# Designing a minibinder against a phage tail terminator

The surface our binder covers is a stretch of strands bordered by loops, with exposed aromatic rings among polar and charged side chains. It belongs to the tail terminator of an unclassified Emalynvirus, possibly just one domain of it.

Here is the target: MFGVDPDPPAYPDGLALLVSLLTYRNPGLSVSEDAPRQRPEKYVRIEHLGGVEGPSGAFITPAFALQCYAMNTGDARRTCDDLLRQIKAAQFTHWDGVQIRAWETASLPHPFPDPAVSDRRRWQFAGSLGLSNL

And here is our starting minibinder: SERKKYVKELKSLYKRLRAAAKSEDDKAEAKELKKFVVKVIRSGKKKNFESQIELLKQFIAFIKKRRQ

In silico complex, binder last:
Amino acid sequence: MFGVDPDPPAYPDGLALLVSLLTYRNPGLSVSEDAPRQRPEKYVRIEHLGGVEGPSGAFITPAFALQCYAMNTGDARRTCDDLLRQIKAAQFTHWDGVQIRAWETASLPHPFPDPAVSDRRRWQFAGSLGLSNL
Amino acid sequence: SERKKYVKELKSLYKRLRAAAKSEDDKAEAKELKKFVVKVIRSGKKKNFESQIELLKQFIAFIKKRRQ
Repeated sequence: MFGVDPDPPAYPDGLALLVSLLTYRNPGLSVSEDAPRQRPEKYVRIEHLGGVEGPSGAFITPAFALQCYAMNTGDARRTCDDLLRQIKAAQFTHWDGVQIRAWETASLPHPFPDPAVSDRRRWQFAGSLGLSNL
Repeated sequence: SERKKYVKELKSLYKRLRAAAKSEDDKAEAKELKKFVVKVIRSGKKKNFESQIELLKQFIAFIKKRRQ
């Protein structure tokens, strides 16, 4: 039927983008959405918090929490600090064919213990990452 | 003076965007984009100017293509 339009393209996958970017910047660091089944001493979980679409549909701003696990507080905090700096450095560049706009911090790195993981310290930071949907 | 040229071009593109944005959704998006223009100007970094200039051009083209 001529009047039936195809589905619009999927939004850029901001979670996959962050996993790919941060894994590249930190060789050997486990970065994933789900906790690894075999937990290394240091690893990072990225939780998707939804986000917003811009009013025109040309841009999206997905939101994330990045949870850094390590054997001690200093390593967990330093990992958060490093990842935050790396995300901010990626602003206004392209990664995996997606144009990265600005990062907006919602919370700076802070201690955030995980009651289900007693043998690790956890620090978290959160924010939103603007992506072009063009 | 290279920085001044980038600032002038970015501001000019933003004015063109506001003129092109006719629908309420496009106007609202243009308004949101102003804060990124300001952030880029404050940064002073060449790569940020270049990226934002290209993005505004792409958005203007996007708006105009939809009206055709």

Binder helices 2 and 3 reach from the target's loop at Pro55 and Ser56, across its Phe59 and Arg101, to its Phe92. Every structure and outcome here is computed, and none has been tested experimentally. We compare each variant with the parent, the best design so far. Substituted residues are always the binder's, and the partners they touch are the target's.

## 1. Val40Phe/Lys47Val

Val40 rests on Phe92, and Lys47 hydrogen-bonds to the Gln91 backbone. Once Val40Phe/Lys47Val is introduced, the predicted interaction weakens. No reliable binding arrangement emerges. The ring may be too bulky, or the hydrogen bond may be missed.

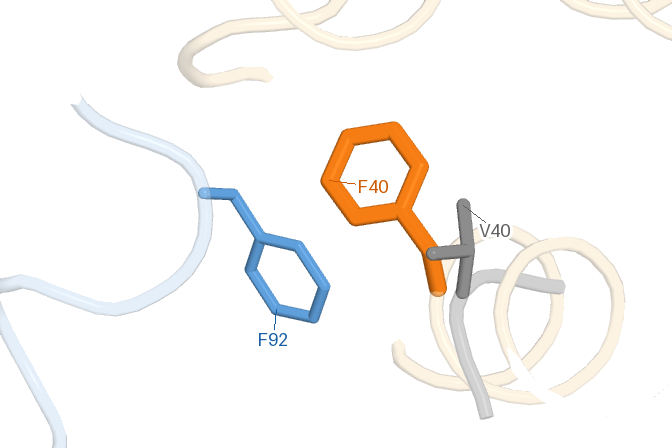
Val40Phe near target Phe92, with the old side chain gray, the new one orange and target residues blue. The close-ups each come from a single predicted structure, whose polar contacts are dashed; some don't hold up in repeat predictions, and the text doesn't count them.

## 2. Asp25Ala/Leu55Ile

Asp25 touches Pro55, while Leu55 lies against target Phe59, Gln99 and Arg101. Here's what this pair does: it raises predicted affinity greatly. Ala25 only grazes the loop, Ile55 reaches His94, and binder Ser51 gains a hydrogen bond to His94. Removing a charge beside proline may help, as may reseating helix 3. This becomes the parent.

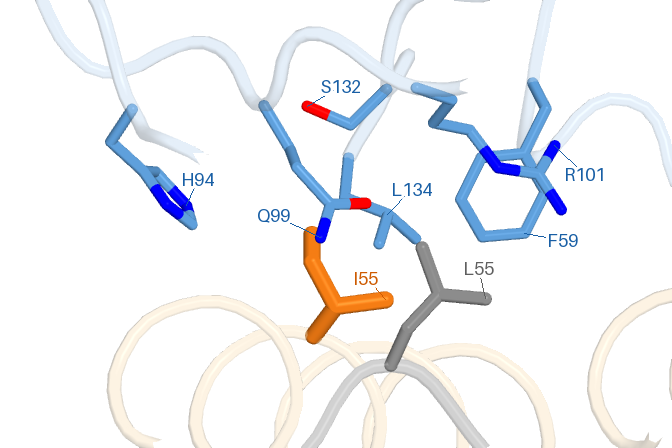
Leu55Ile among target Phe59, His94, Gln99 and Arg101.

## 3. Glu29Asp/Phe36Glu/Ser51Asn/Phe62Tyr

Glu29 hydrogen-bonds to Ser56, and Ser51 to His94 and Gln99. Phe36 covers Phe92, Arg101 and Ala102, while Phe62 meets Ala58 and Leu134. With these substitutions, the design becomes a tighter binder in the model.

Asp29 keeps the Ser56 bonds, and Glu36 forms a salt bridge with Arg101. Asn51 bonds to His94 and the Phe92 backbone, and Tyr62 to the Ser56 backbone. Better polar matching is a plausible reason, though we cannot divide the credit. We carry all four forward.

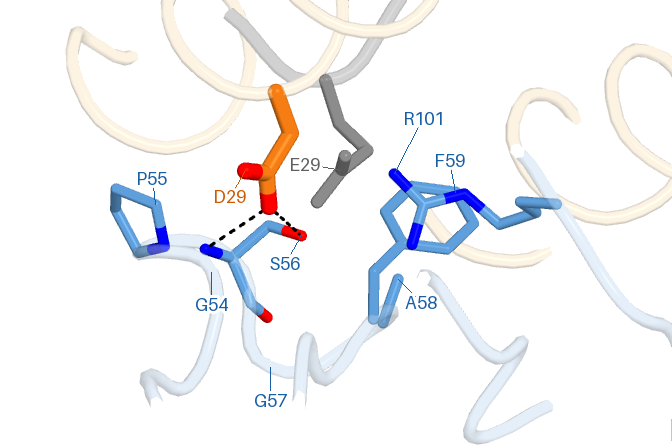
Glu29Asp beside target Gly54, Ser56 and Phe59.

## 4. Val40Arg/Phe59Tyr

Val40 touches Phe92, and the binder's Phe59 nestles among target Ser56, Ala58, Phe59 and Leu134. Here is the prediction: binding is sharply down. The model finds no dependable placement, perhaps because both substitutions push larger, more polar groups into nonpolar contacts.

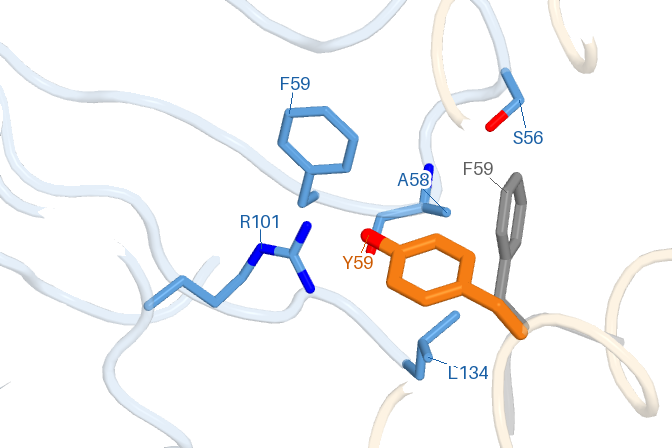
Phe59Tyr near target Ala58, Phe59 and Leu134.

## 5. Ala25Trp/Ala28Met

Ala25 sits against Pro55, which Ala28 just brushes. Against this target, the pair is computed to be strongly unfavorable. Both new side chains touch Pro55, while binder Ile55 loses Arg101. Crowding at the loop is possible, but the contacts hardly explain so large a drop.

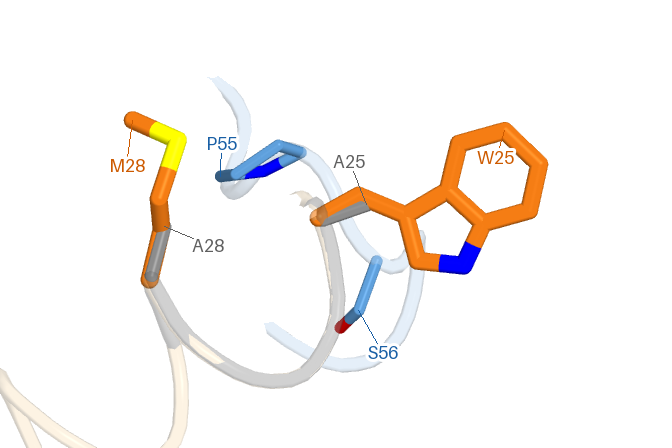
Ala25Trp/Ala28Met beside target Pro55 and Ser56.

## 6. Lys39Leu/Phe59Ile

Lys39 lies on Phe92 and forms a salt bridge with Glu104; binder Phe59 spans target Ser56, Ala58, Phe59 and Leu134. Once these are replaced, the modelled interaction weakens. The salt bridge goes, Ile59 touches only target Phe59, and binder Asp29 loses its bond to the Ser56 backbone. Isoleucine probably underfills the ring's space.

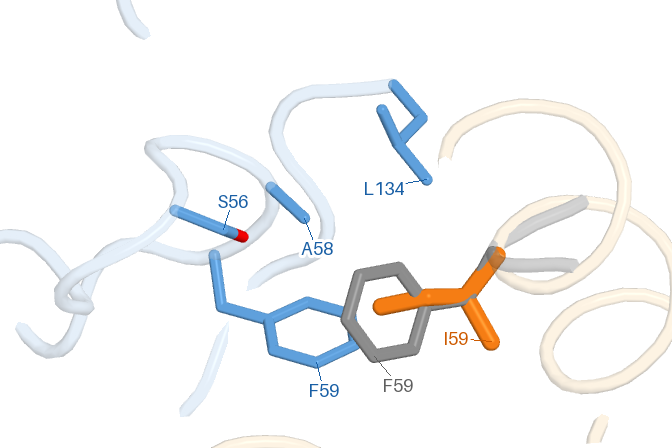
Phe59Ile among target Ser56, Ala58, Phe59 and Leu134.

## 7. Asp29Glu/Lys47Met

Asp29 bonds to Ser56, and Lys47 now leans on Thr93. This pair lowers predicted affinity. Met47 keeps Thr93, and Glu29 even adds a salt bridge to Arg101, but binder Ile55 and Tyr62 lose Arg101 and Ser56, respectively. The longer acid may disturb its neighbors: an extra salt bridge guarantees nothing.

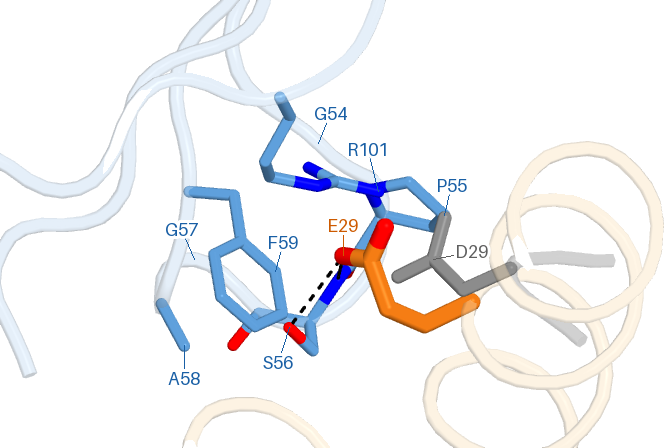
Asp29Glu near target Pro55, Ser56 and Arg101.

## 8. Ala25Gly/Lys39Gln

Ala25 contacts Pro55, and Lys39 pairs with Glu104. With both changed, the binder is expected to be neither tighter nor weaker. Gly25 skims the loop, and Gln39 keeps Phe92 without the salt bridge, which therefore seems dispensable. We keep the parent.

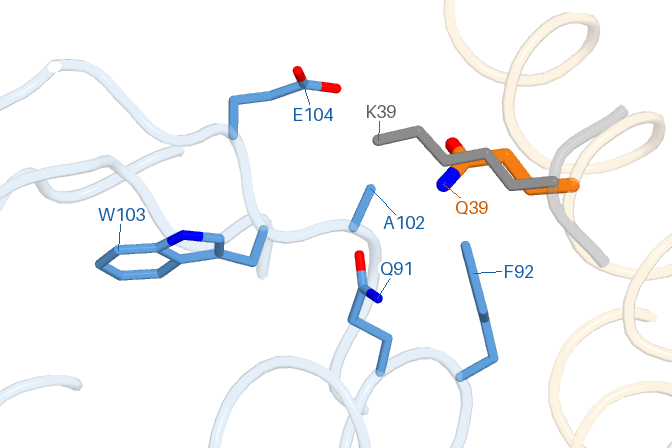
Lys39Gln near target Phe92 and Glu104.

## 9. Leu33Lys/Glu36Arg/Asn51Tyr/Glu54Arg

Leu33 touches target Phe59, Glu36 pairs with Arg101, Asn51 bonds to His94 and the Phe92 backbone, and Glu54 bonds to Gln99. The call here: predicted binding is far down. No convincing complex forms. Added positive charge near Arg101 could be repulsive, and tyrosine may not fit asparagine's place.

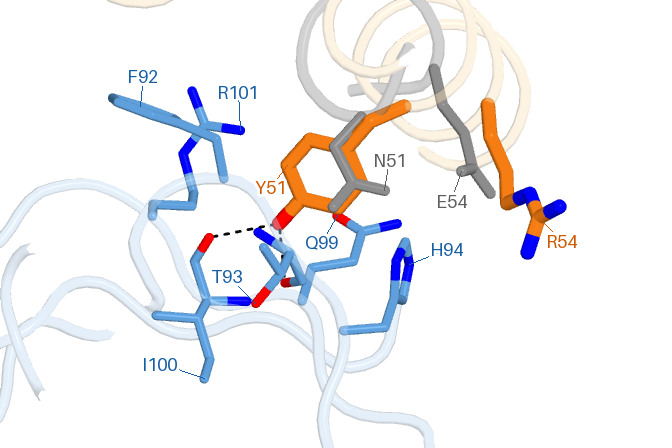
Asn51Tyr/Glu54Arg near target Phe92, His94 and Gln99.

## 10. Ala28Val/Glu36Asp/Ile55Met/Tyr62Lys

Ala28 grazes Pro55, Glu36 pairs with Arg101, Ile55 meets target Phe59, Gln99 and Arg101, and Tyr62 bonds to Ser56. The set has essentially no computed effect. Asp36 preserves the salt bridge, Val28 reaches Pro55, Met55 trades target Phe59 for Leu134, and Lys62 nearly lets go. Gains and losses may cancel, and the parent stays.

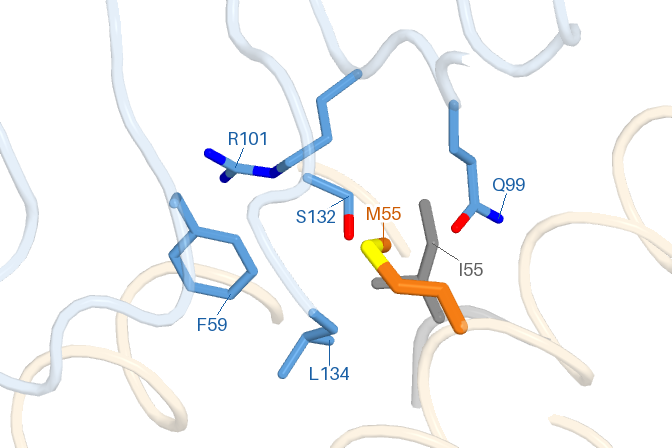
Ile55Met among target Phe59, Gln99, Arg101 and Leu134.

## 11. Leu33Phe/Val40Ile/Lys47Gln/Ile55Leu

Leu33 and Ile55 share target Phe59, Val40 touches Phe92, and Lys47 touches Thr93. Once all four change, the predicted interaction persists about unaltered. Phe33 adds Arg101, Leu55 loses target Phe59, and the others keep their partners. Modest hydrophobic exchanges seem tolerated, so isoleucine at 55 may not alone explain variant 2.

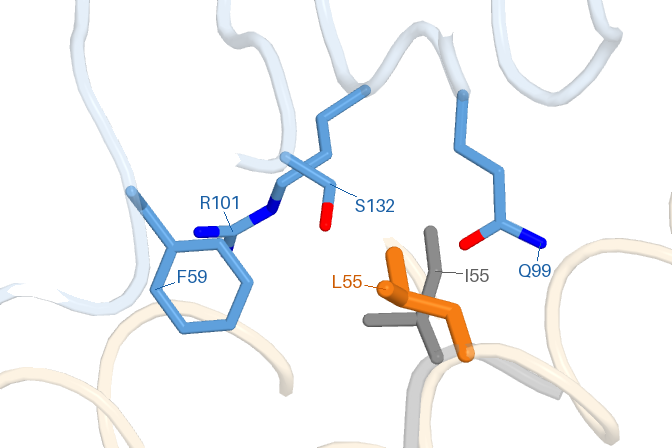
Ile55Leu near target Phe59, Gln99 and Arg101.

## 12. Glu36Gln/Val40Ile

Glu36 pairs with Arg101, and Val40 sits on Phe92. These substitutions lower modelled affinity. Both positions still touch Phe92, but neutral Gln36 cannot form the salt bridge. Since variant 11 tolerated Ile40, the missing charge is the likelier cause.

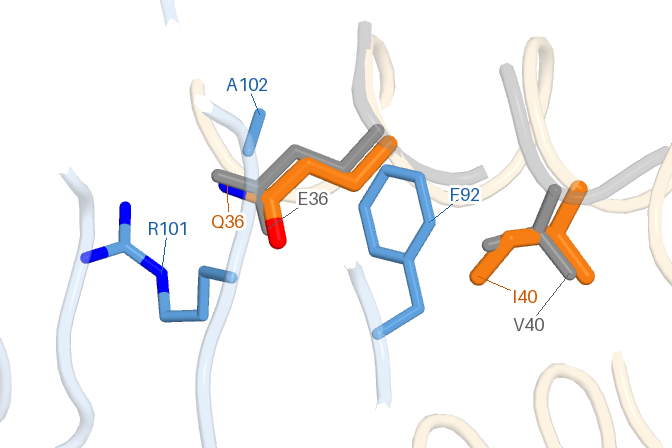
Glu36Gln/Val40Ile near target Phe92, Arg101 and Ala102.

## 13. Glu36Leu/Tyr62Leu

Glu36 again faces Arg101, while Tyr62 covers Ala58 and Leu134 and bonds to Ser56. With two leucines, we get a much weaker predicted binder. Leu36 loses the salt bridge, and Leu62 scarcely reaches the target. Variant 10 kept an acid at 36 and survived losing tyrosine, which points again toward the charge.

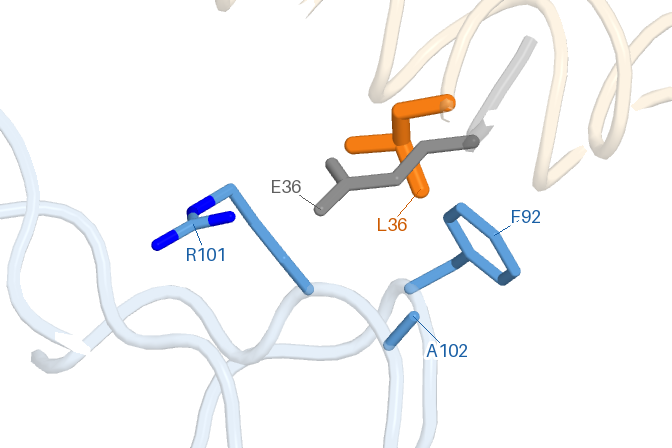
Glu36Leu beside target Phe92 and Arg101.

## 14. Lys5Arg/Val7Thr/Gln52Met/Gln58Lys

Lys5 and Val7, on helix 1, make no lasting target contact. Gln52 brushes Phe92, and Gln58 brushes Gln99, Ser132 and Leu134. The call: predicted binding is flat. Met52 settles on Phe92 and Lys58 on Leu134, but binder Ile55 loses Arg101, perhaps offsetting them. Nothing is carried forward.

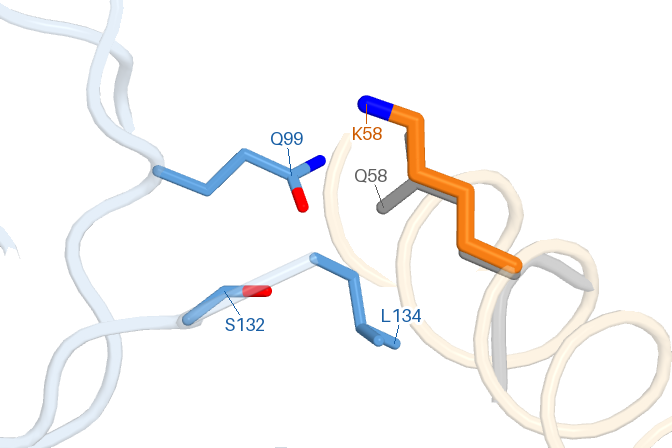
Gln58Lys near target Gln99, Ser132 and Leu134.

## 15. Asp29Lys/Lys39His

Asp29 bonds to Ser56, and Lys39 pairs with Glu104. For this target, the change is predicted to be very unfavorable. The binder docks differently, with Lys29 bonding to the Ala89 and Gln91 backbones and His39 disengaged. Reversing the charge at 29 probably removes an anchor on the loop.

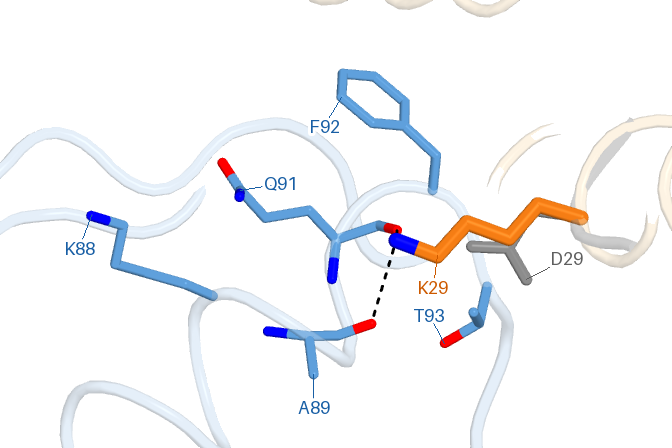
Asp29Lys near target Ala89, Gln91 and Thr93, with the old binder laid onto the new pose.

## 16. Lys47Glu/Gln58Lys

Lys47 leans on Thr93, and Gln58 lightly touches Gln99, Ser132 and Leu134. Once this pair is introduced, the computed interaction strengthens. Glu47 keeps Thr93, and Lys58 lies along Leu134. The backbone of binder Asn51 gains a bond to Gln99, and binder Tyr62 reaches Pro9. Variant 14 included Lys58 without benefit, hinting at Glu47 or the combination. This is our new parent.

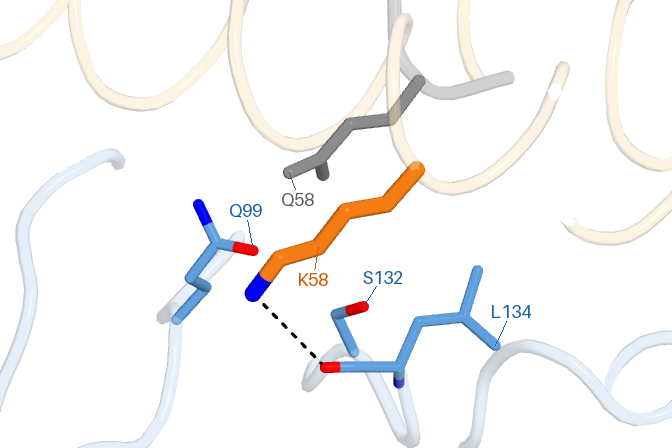
Gln58Lys beside target Gln99, Ser132 and Leu134.

## 17. Leu33Phe/Glu36Arg/Glu47Leu/Glu54Pro

Leu33 meets target Phe59, Glu36 pairs with Arg101, Glu47 touches Thr93, and Glu54 bonds to His94 and Gln99. Here's what the set does: it cuts predicted affinity severely. The binder finds no trustworthy position. Arg36 would confront Arg101, and proline could disrupt helix 3; either might suffice.

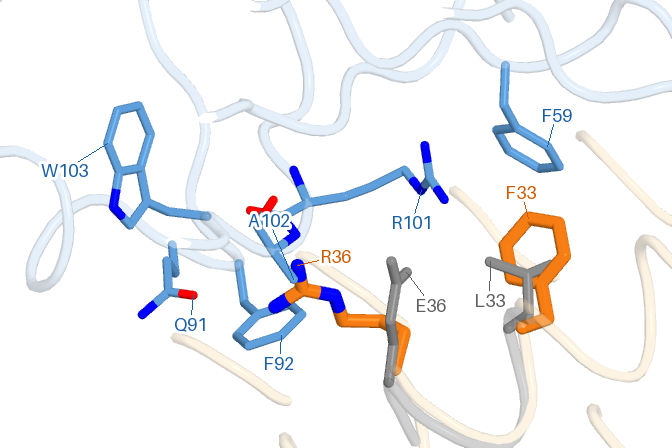
Glu36Arg/Leu33Phe near target Phe59, Phe92 and Arg101, with the variant laid onto the parent's pose.

## 18. Lys39His/Gln68Tyr

Lys39 touches Phe92 and Glu104, while Gln68 has no regular partner. With these replaced, the modelled binder is about as tight as before. His39 keeps Phe92 without the salt bridge, and Tyr68 stays clear. Tolerating His39 suggests that Lys29 drove the loss in variant 15. The parent stays.

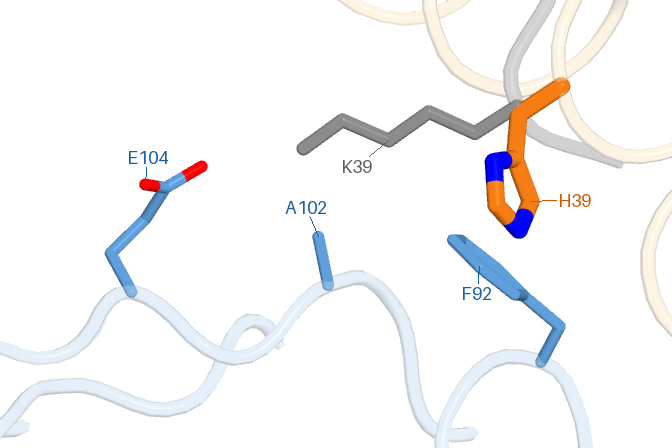
Lys39His near target Phe92, Ala102 and Glu104.

## 19. Gln52Tyr/Ile55Asn

Gln52 skims Phe92, and Ile55 contacts target Phe59, Gln99 and Arg101. Here is the call: expected binding is down. Tyr52 lies on Phe92, but Asn55 retains only Gln99, and binder Asn51 loses its Gln99 bonds. A small polar residue probably serves poorly in this central spot.

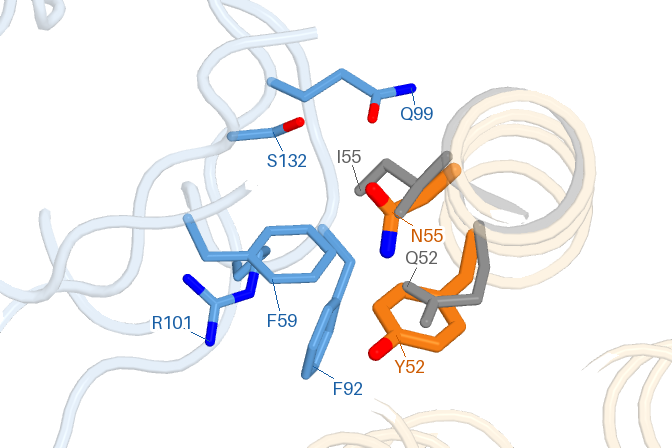
Ile55Asn/Gln52Tyr near target Phe59, Phe92, Gln99 and Arg101.

## What this target wants

The best design is variant 16, with a confidently modelled interface and far better predicted binding than the start. It carries Asp25Ala/Glu29Asp/Phe36Glu/Lys47Glu/Ser51Asn/Leu55Ile/Gln58Lys/Phe62Tyr.

Its sequence is: SERKKYVKELKSLYKRLRAAAKSEADKADAKELKKEVVKVIRSGKKENFENQIEILKKFIAYIKKRRQ

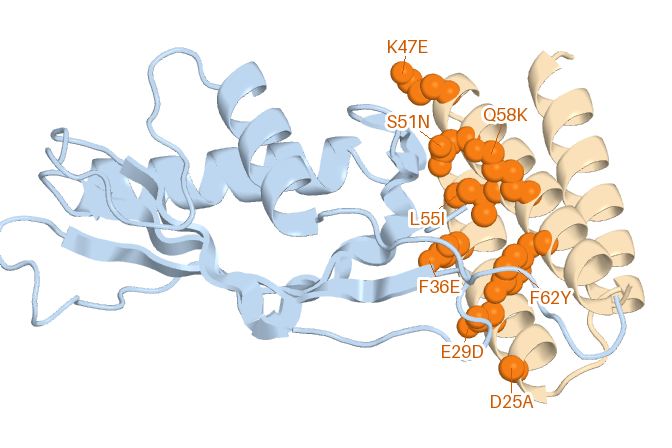
The final complex, with the target pale blue, the binder pale orange and side chains that differ from the start as orange spheres.

The predictions favor a hydrophobic center: leucine or phenylalanine at binder position 33, isoleucine or a similar side chain at 55, and phenylalanine at 59, gathered around the target's Phe59. Valine or isoleucine at 40 suits target Phe92.

Around that center, they favor an acid at 36 for target Arg101, aspartate at 29 for Ser56, and Asn51 and Glu54 bonding to His94 and Gln99. The binder's Glu47, Lys58 and Tyr62 line the edges, and position 25 fares best small. The salt bridge from position 39 appears optional.

Because substitutions came in groups, these preferences remain inferences. The predictions argue against positive charge at 29 or 36, bulky residues at 25 and 28 together, large side chains at 40, and polar replacements in the hydrophobic center.